Scientist: The target is a twin-arginine translocation pathway signal protein from an unclassified Hyphomonas.

Target sequence: MATACNSLPNEISRQDIDSESQQALNKLTSENSAARAIAGQSRAVLIFPSIVKAGLGVGGAFGEGQMRKGGVVTDYYSTFTGSWGLQAGAQKYGYAVFLMNNDAVKYVEDSDGWEIGVGPTVVLVNAGMAENLSTSTLKEDAYAFIFDQKGLMAGVSIEGTKITKLEK

Starting nanobody, numbered sequentially along the chain: QVQLQESGGGLVQAGGSLRLSCAASGTTFRIAYNGWYRQAPGKQREWVAGILPSGATYYADFVKGRFTISRDNAKNTVFLQMNSLKPEDTAVYYCNRVELDGDEIYDPWGKGTQVTVSS

In silico complex, binder last:
């Protein structure tokens, strides 16, 4: 399965990923105080602003995104999430993973396809958790947010998510 | 609205090869995903392979190593090269696309092409 298909996105795709990622992060952190607090403590963020799922509810969800460090894009990534979705129809949503320490960042950067649950610990932040989160309790290697236009999505899971760096 | 049309199906002996094509026509928005699916009689439609705008590809476990998804942007066509075919690959194969226009999502499907693999 290793093919030239993991090449860096073309210039038009990179511009779309950059623009949508910035917009998604701005919206997430402006509207969600937990995301804002976690982002402020993070060393890097993986952001996939437009993950999509086909409408018949079969197969997985797929997207392209990027890693940012201090607001600077460092690398591009793709993601595949297994059977995941709240509806039978087509869906579009955002996925942000805040990496809280340098070891977690290095693990992701060095991995040949990172499967969430392996290596760094990752906690999915739902709406209830977000309302009660304090910075003194931020102990995990990574915190994930899954969101759409209405905010954090309910009834979602990070199980089966694989994140792969797109090579030059 | 985008319309998808599959071609290249047919009857082939086990061990043989086929190349499926999925041509797209009509108005195109931003393409976020192209995929191939299949449905055998009496079974649920299942995902086979997907390709992202970057060219990144993903495959279901059952087709690993035998099938290759690819895309020709100039021809607005997605392909599925199927090698080492087995009778269990017999199915109607469908292509699918997800396109985005801001917050609008379009999810067209082709009509399907029959692949029959004889033992």
């Amino acid at each position: 399965m290793a093919t030239a298909c993991n090449s860096l996105p073309n210039e038009i795709s990179r511009q779309d990923i950059d623009s949508e990622s910035q917009q998604a992060l701005n919206k997430l952190t402006s509207e969600n105080s937990a995301a804002r607090a976690i982002a402020g403590q993070s060393r890097a963020v993986l952001i996939f602003p437009s993950i999509v799922k086909a409408g018949l509810g079969v197969g997985g969800a797929f997207g392209e995104g990027q890693m940012r460090k201090g607001g600077v894009v460092t690398d591009y990534y793709s993601t595949f999430t297994g059977s995941w979705g709240l509806q039978a129809g087509a869906q579009k949503y955002g996925y942000a993973v805040f990496l809280m320490n340098n070891d977690a960042v290095k693990y992701v950067e060095d991995s040949d396809g990172w499967e969430i649950g392996v290596g760094p610990t990752v906690v999915l932040v739902n709406a209830g958790m977000a309302e009660n989160l304090s910075t003194s309790t931020l102990k995990e290697d990574a915190y994930a947010f899954i969101f759409d236009q209405k905010g954090l999505m309910a009834g979602v899971s990070i199980e089966g998510t694989k994140i792969t760096k797109l090579e030059k | 609205q985008v319309q998808l049309q599959e071609s290249g199906g047919g009857l082939v002996q086990a061990g043989g090869s086929l190349r499926l094509s999925c041509a797209a026509s009509g108005t195109t928005f931003r393409i976020a995903y192209n995929g191939w699916y299949r449905q055998a009689p009496g079974k649920q439609r299942e995902w086979v392979a997907g390709i992202l705008p970057s060219g990144a590809t993903y495959y279901a476990d059952f087709v690993k190593g035998r099938f290759t998804i690819s895309r020709d942007n100039a021809k607005n066509t997605v392909f599925l090269q199927m090698n080492s075919l087995k009778p269990e690959d017999t199915a109607v194969y469908y292509c699918n696309r997800v396109e985005l226009d801001g917050d609008e999502i379009y999810d067209p499907w082709g009509k399907g092409t029959q692949v029959t693999v004889s033992s």

The structures and binding effects here are computed rather than measured, and may be mistaken.

What happens with Tyr33Lys and Ile105Val in the binder?

Colleague: Tyr33, in CDR1, rests on target Phe62, and Ile105, in CDR3, on target Ala90, Gln91 and Lys92. The mutant is a far poorer predicted binder, with no reliable placement. Lost hydrophobic packing may be responsible. We keep the starting design.

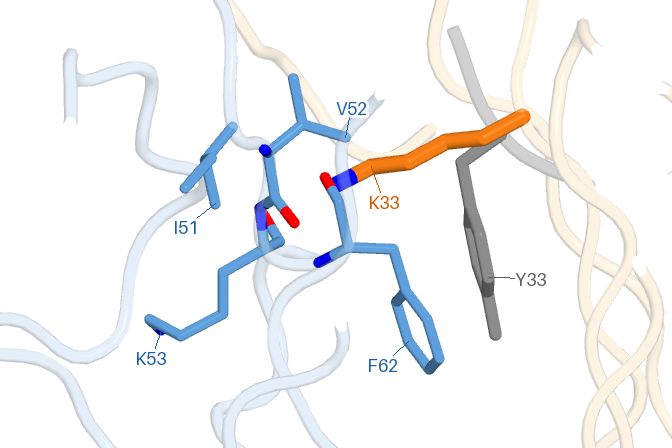
Tyr33Lys overlaid on the earlier pose near target Val52 and Phe62, with old side chains gray, new ones orange and target residues blue. The close-ups each come from a single predicted structure, whose polar contacts are dashed; the text follows the consensus of the predictions, so the two can differ.

Scientist: And Pro53Ser with Leu100Arg?

Colleague: Pro53, in CDR2, touches target Glu64, while Leu100, in CDR3, touches target Val52 and Lys92. The modelled interface improves, making this the working design. The binder shifts, Ser53 hydrogen-bonds to the target's Ile12 backbone, and Arg100 forms a salt bridge with target Glu20. These gains may outweigh placing arginine near the target's positive Lys92.

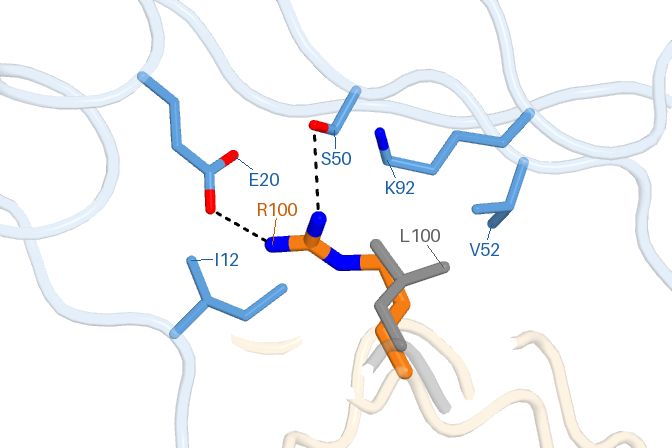
Leu100Arg with target Glu20, Val52 and Lys92.

Scientist: What about Tyr58Phe and Arg100Glu?

Colleague: Tyr58, in CDR2, lies against target Phe62 and Phe80 and hydrogen-bonds to target Ser78; Arg100 pairs with target Glu20. The modelled interface deteriorates sharply. In the shifted pose, Phe58 still packs but cannot make that hydrogen bond, and Glu100 has no lasting partner, perhaps repelled by the target's glutamate. Neither swap stays.

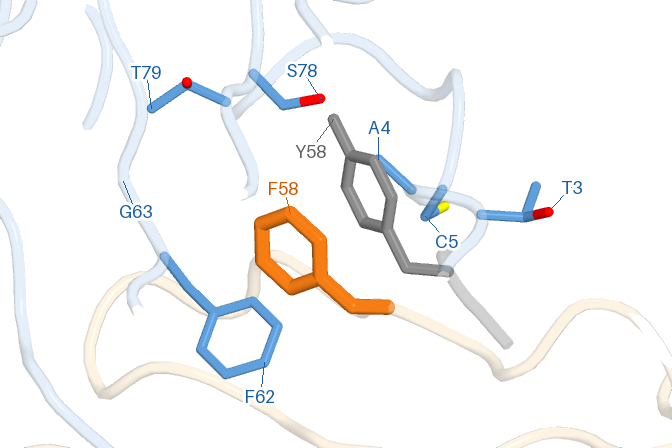
Tyr58Phe with target Ala4, Phe62 and Ser78.

Scientist: Arg100Gln together with Asp103His?

Colleague: Both CDR3 residues form salt bridges, Arg100 with target Glu20 and Asp103 with target Lys92. Asp103 also hydrogen-bonds to target Gln149. This is a much poorer predicted binder than the working design. The pose moves and neither replacement holds a contact, suggesting that at least one charge pair helps anchor the loop.

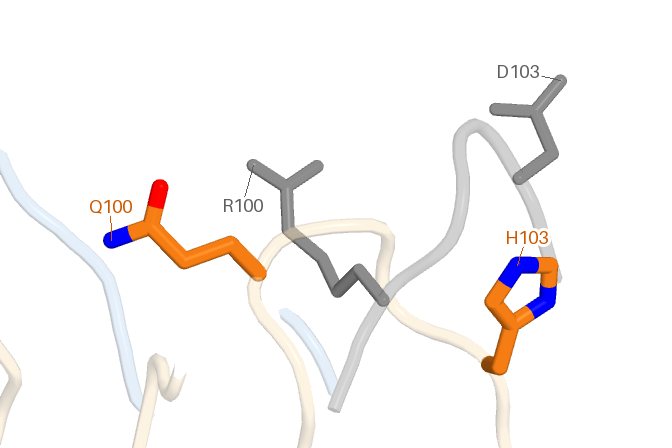
Arg100Gln and Asp103His, with the old binder overlaid on the new pose and no target residue close enough to draw.

Scientist: How do Ile31Ser and Tyr58Ala fare?

Colleague: Ile31, in CDR1, touches target Asn10 and shares a backbone hydrogen bond with it. Tyr58 meets target Phe62, Ser78 and Phe80. The modelled interface deteriorates badly, so both swaps are dropped. The binder moves, Ser31 disengages, and Ala58 retains only target Phe80. The smaller side chains probably cover too little surface.

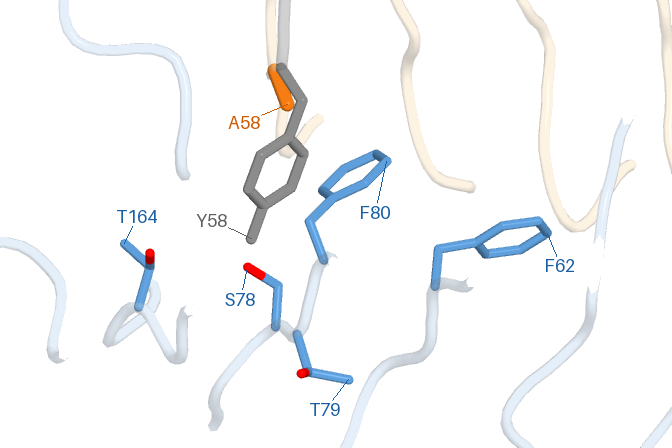
Tyr58Ala with target Phe62, Ser78 and Phe80.

Scientist: What comes of Tyr33Phe, Ser53Pro and Ser54Leu?

Colleague: Tyr33 touches target Ala54 and Phe62. In CDR2, Ser53 hydrogen-bonds to the target's Ile12 backbone, while Ser54 bonds to target Glu64 and touches target Leu166. We get a better predicted binder, which becomes the working design. Phe33 keeps the ring's contacts, and Pro53 meets target Glu11, Ile12 and Glu64. Leu54 retains the backbone bond to Glu64 and additionally reaches the target's Arg14, Ile17 and Tyr76. Filling that partly hydrophobic patch plausibly helps, though no swap is tested alone.

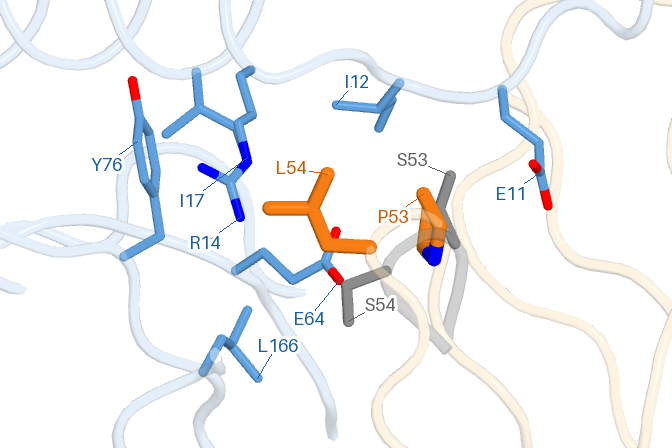
Ser54Leu and Ser53Pro with target Ile12, Ile17, Glu64 and Tyr76.

Scientist: And Ala32Val with Leu54Asp?

Colleague: Ala32, in CDR1, touches target Val52, and Leu54 occupies the target patch around Ile17, Glu64 and Tyr76. The modelled interface deteriorates severely, leaving no trustworthy pose. Aspartate may be unwelcome beside that glutamate and its hydrophobic neighbours, but valine's part is unknown. The working design stands.

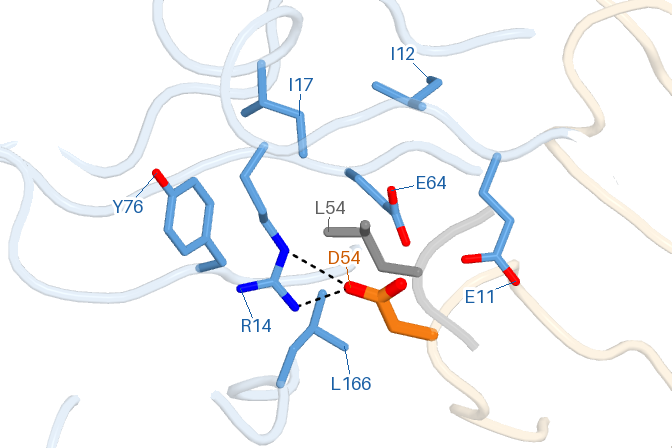
Leu54Asp with target Arg14, Ile17, Glu64 and Tyr76.

Scientist: What about Leu54Asn and Asp103Ala?

Colleague: Leu54 fills that same patch, and Asp103 engages target Lys92 and Gln149. The result is a far poorer predicted binder with no dependable placement, so we keep neither. Giving up hydrophobic packing and a salt bridge together could explain it.

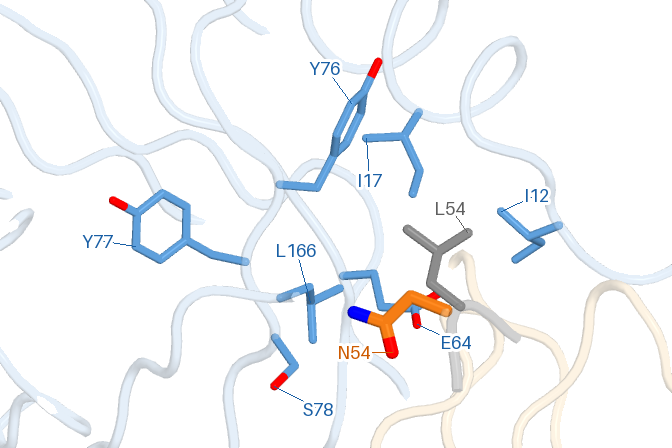
Leu54Asn overlaid on the earlier pose near target Ile17, Glu64 and Tyr76.

Scientist: How about Phe33Lys, Tyr58Gln and Asp107Ser?

Colleague: Phe33 and Tyr58 both lean on target Phe62, while Asp107, in CDR3, only grazes target Leu56. Compared with the working design, the modelled interface deteriorates greatly. The binder shifts, and Lys33 leaves Phe62, bonding to the target's Ala54 backbone. Gln58 loses the bond to target Ser78, and Ser107 has no stable contact. Both mutants with Lys33 fare badly, suggesting that a ring suits this position.

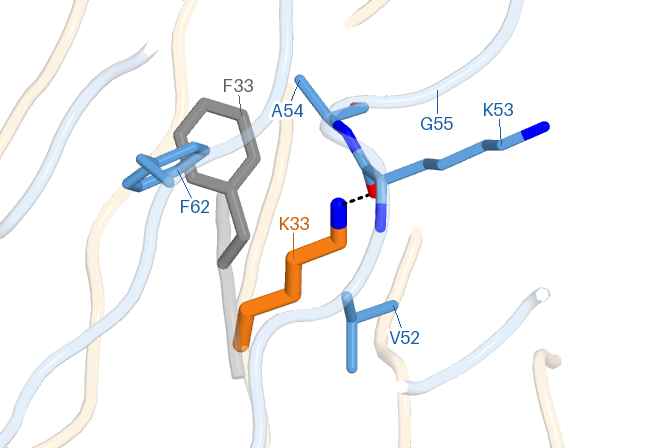
Phe33Lys with target Ala54 and Phe62.

Scientist: Ile31Gln with Ala32Ser?

Colleague: Ile31 packs against target Asn10 and Glu11, with backbone bonds to target Asn10 and Ile12. Ala32 touches target Val52. This mutant is a much poorer predicted binder and is set aside. Neither polar replacement keeps a contact, and binder Arg71 loses its salt bridge to target Glu11. Nonpolar side chains may seat this loop better.

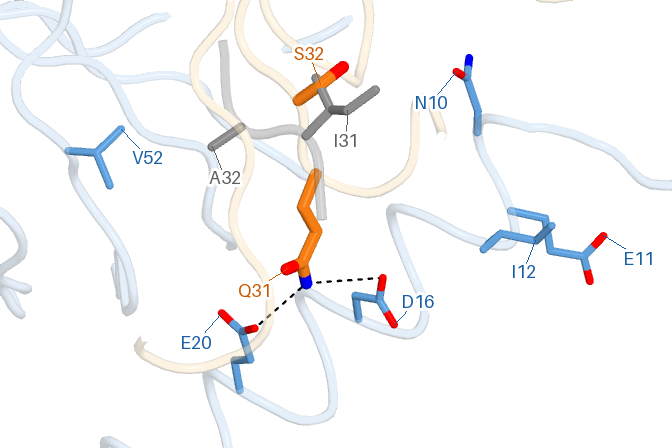
Ile31Gln and Ala32Ser with target Asn10, Ile12 and Val52.

Scientist: What do Arg30Lys and Ile31Phe do?

Colleague: Arg30, in CDR1, pairs with target Asp16 and hydrogen-bonds to the backbone of target Asn10 and Glu11, the stretch Ile31 also holds. The modelled interface deteriorates, and the working design stays. Lys30 keeps only the salt bridge, while Phe31 loses the backbone bond to target Ile12. Lysine preserves the charge but probably cannot match arginine's spread of hydrogen bonds.

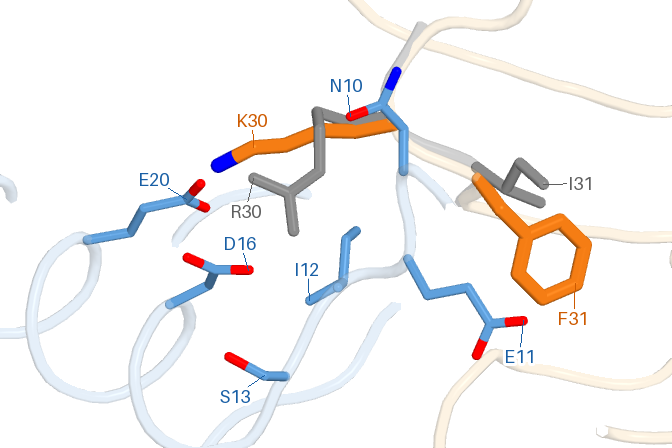
Arg30Lys and Ile31Phe with target Asn10, Glu11, Ile12 and Asp16.

Scientist: And Phe29Ser with Arg30Tyr?

Colleague: Phe29, in CDR1, just brushes target Asn10, whereas Arg30 has its backbone partners and target Asp16. A poorer predicted binder results, so neither swap is kept. Ser29 makes no lasting contact, and Tyr30 merely skims target Ser13 and Asp16. An uncharged ring likely suits this acidic spot less well.

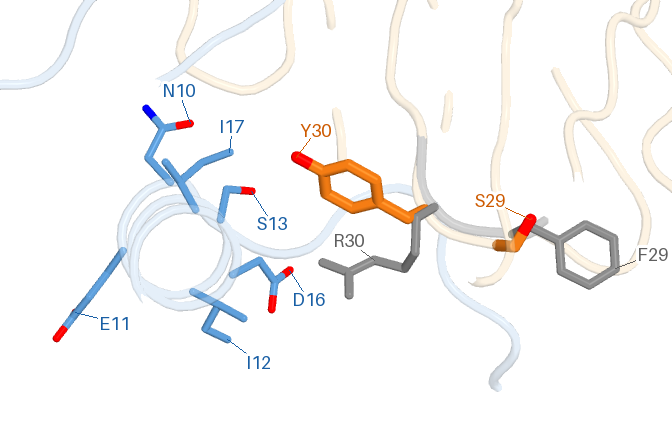
Arg30Tyr and Phe29Ser with target Asn10, Ser13 and Asp16.

Scientist: What about Thr28Gly and Leu54Tyr?

Colleague: Thr28, in CDR1, makes a backbone hydrogen bond to target Asn10, and Leu54 sits among target Ile17, Tyr76 and Leu166. The modelled interface deteriorates steeply, and we discard the pair. Tyr54 keeps leucine's partners and adds target Ser13, but the pose shifts and binder Gly28 and Ile31 lose hold of Asn10. A bulkier ring or a floppier loop might be responsible; the contacts don't settle it.

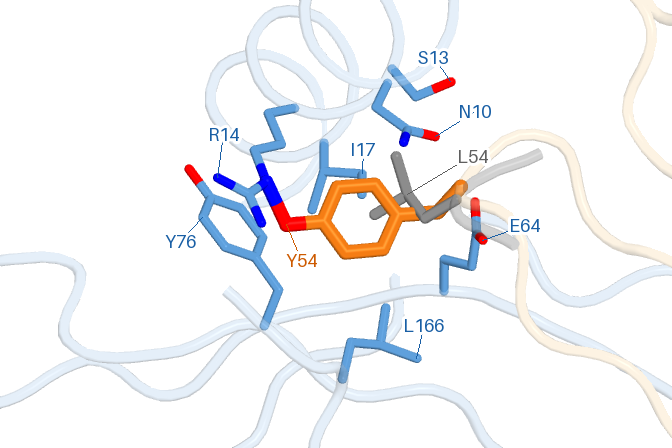
Leu54Tyr with target Ser13, Ile17, Tyr76 and Leu166.

Scientist: Thr28Asn with Pro53Gln?

Colleague: Thr28 bonds to target Asn10, and Pro53 touches target Glu11, Ile12 and Glu64. The mutant is a poorer predicted binder than the working design. Gln53 hydrogen-bonds to target Ser13 and Glu64, but binder Asn28 and Ile31 let go of Asn10. The new bonds apparently don't compensate, though the contacts give no clear cause.

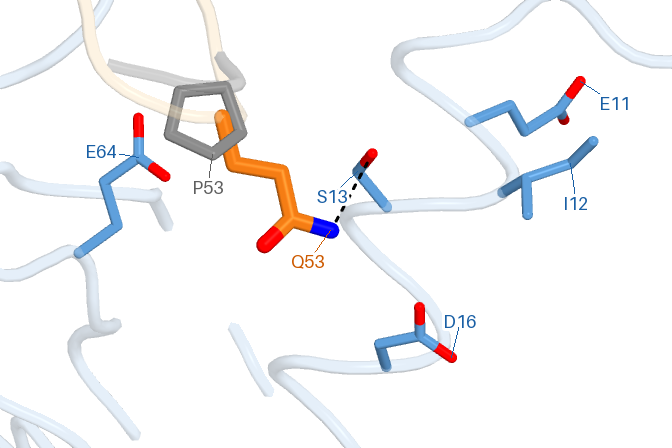
Pro53Gln with target Ile12, Ser13 and Glu64.

Scientist: How do Ala32Leu and Val98Trp fare?

Colleague: Ala32 and CDR3's Val98 both touch target Val52. The modelled interface improves, and both swaps join the working design. Leu32 adds target Ser50, while Trp98 spreads across target Val52, Lys53, Ala54 and Gln91. The pose shifts, and binder Arg30 pairs with target Glu20. Ile31 again releases target Asn10, so that contact seems dispensable. Broader packing around Val52 probably explains the gain, though the swaps can't be credited separately.

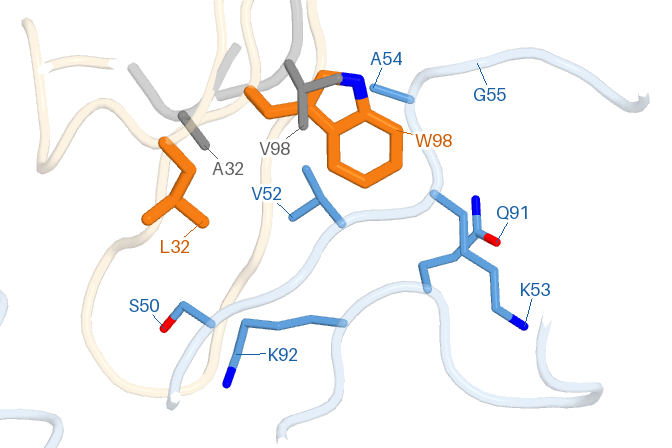
Val98Trp and Ala32Leu with target Ser50, Val52, Lys53, Ala54 and Gln91.

Scientist: Which design comes out best overall?

Colleague: That one, a far better predicted binder than the start, with a confidently modelled interface. It carries Ala32Leu, Tyr33Phe, Ser54Leu, Val98Trp and Leu100Arg, with proline restored at 53.

Final sequence: QVQLQESGGGLVQAGGSLRLSCAASGTTFRILFNGWYRQAPGKQREWVAGILPLGATYYADFVKGRFTISRDNAKNTVFLQMNSLKPEDTAVYYCNRWERDGDEIYDPWGKGTQVTVSS

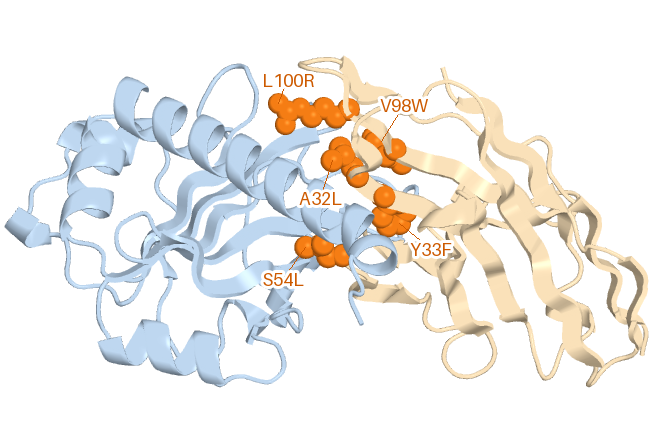
The final complex, with the target pale blue, the binder pale orange and side chains that differ from the start as orange spheres.

Scientist: So what does this target want from a binder?

Colleague: The predictions favor large nonpolar side chains at binder positions 32 and 98, covering the target's Val52 loop. They favor rings at 33 and 58 against target Phe62, with Tyr58's hydroxyl reaching target Ser78. Leucine suits 54, among target Ile17, Tyr76 and Leu166, and arginines at 30 and 100 complement target Asp16 and Glu20. Framework Tyr37, Arg45, Trp47 and Trp109, never varied, add packing around target Leu56 and Phe62.

Because swaps always come in groups, the cautions are tentative: avoid polar replacements at 31, lysine at 33, aspartate, asparagine or tyrosine at 54, losing the tyrosine at 58, and giving up either arginine.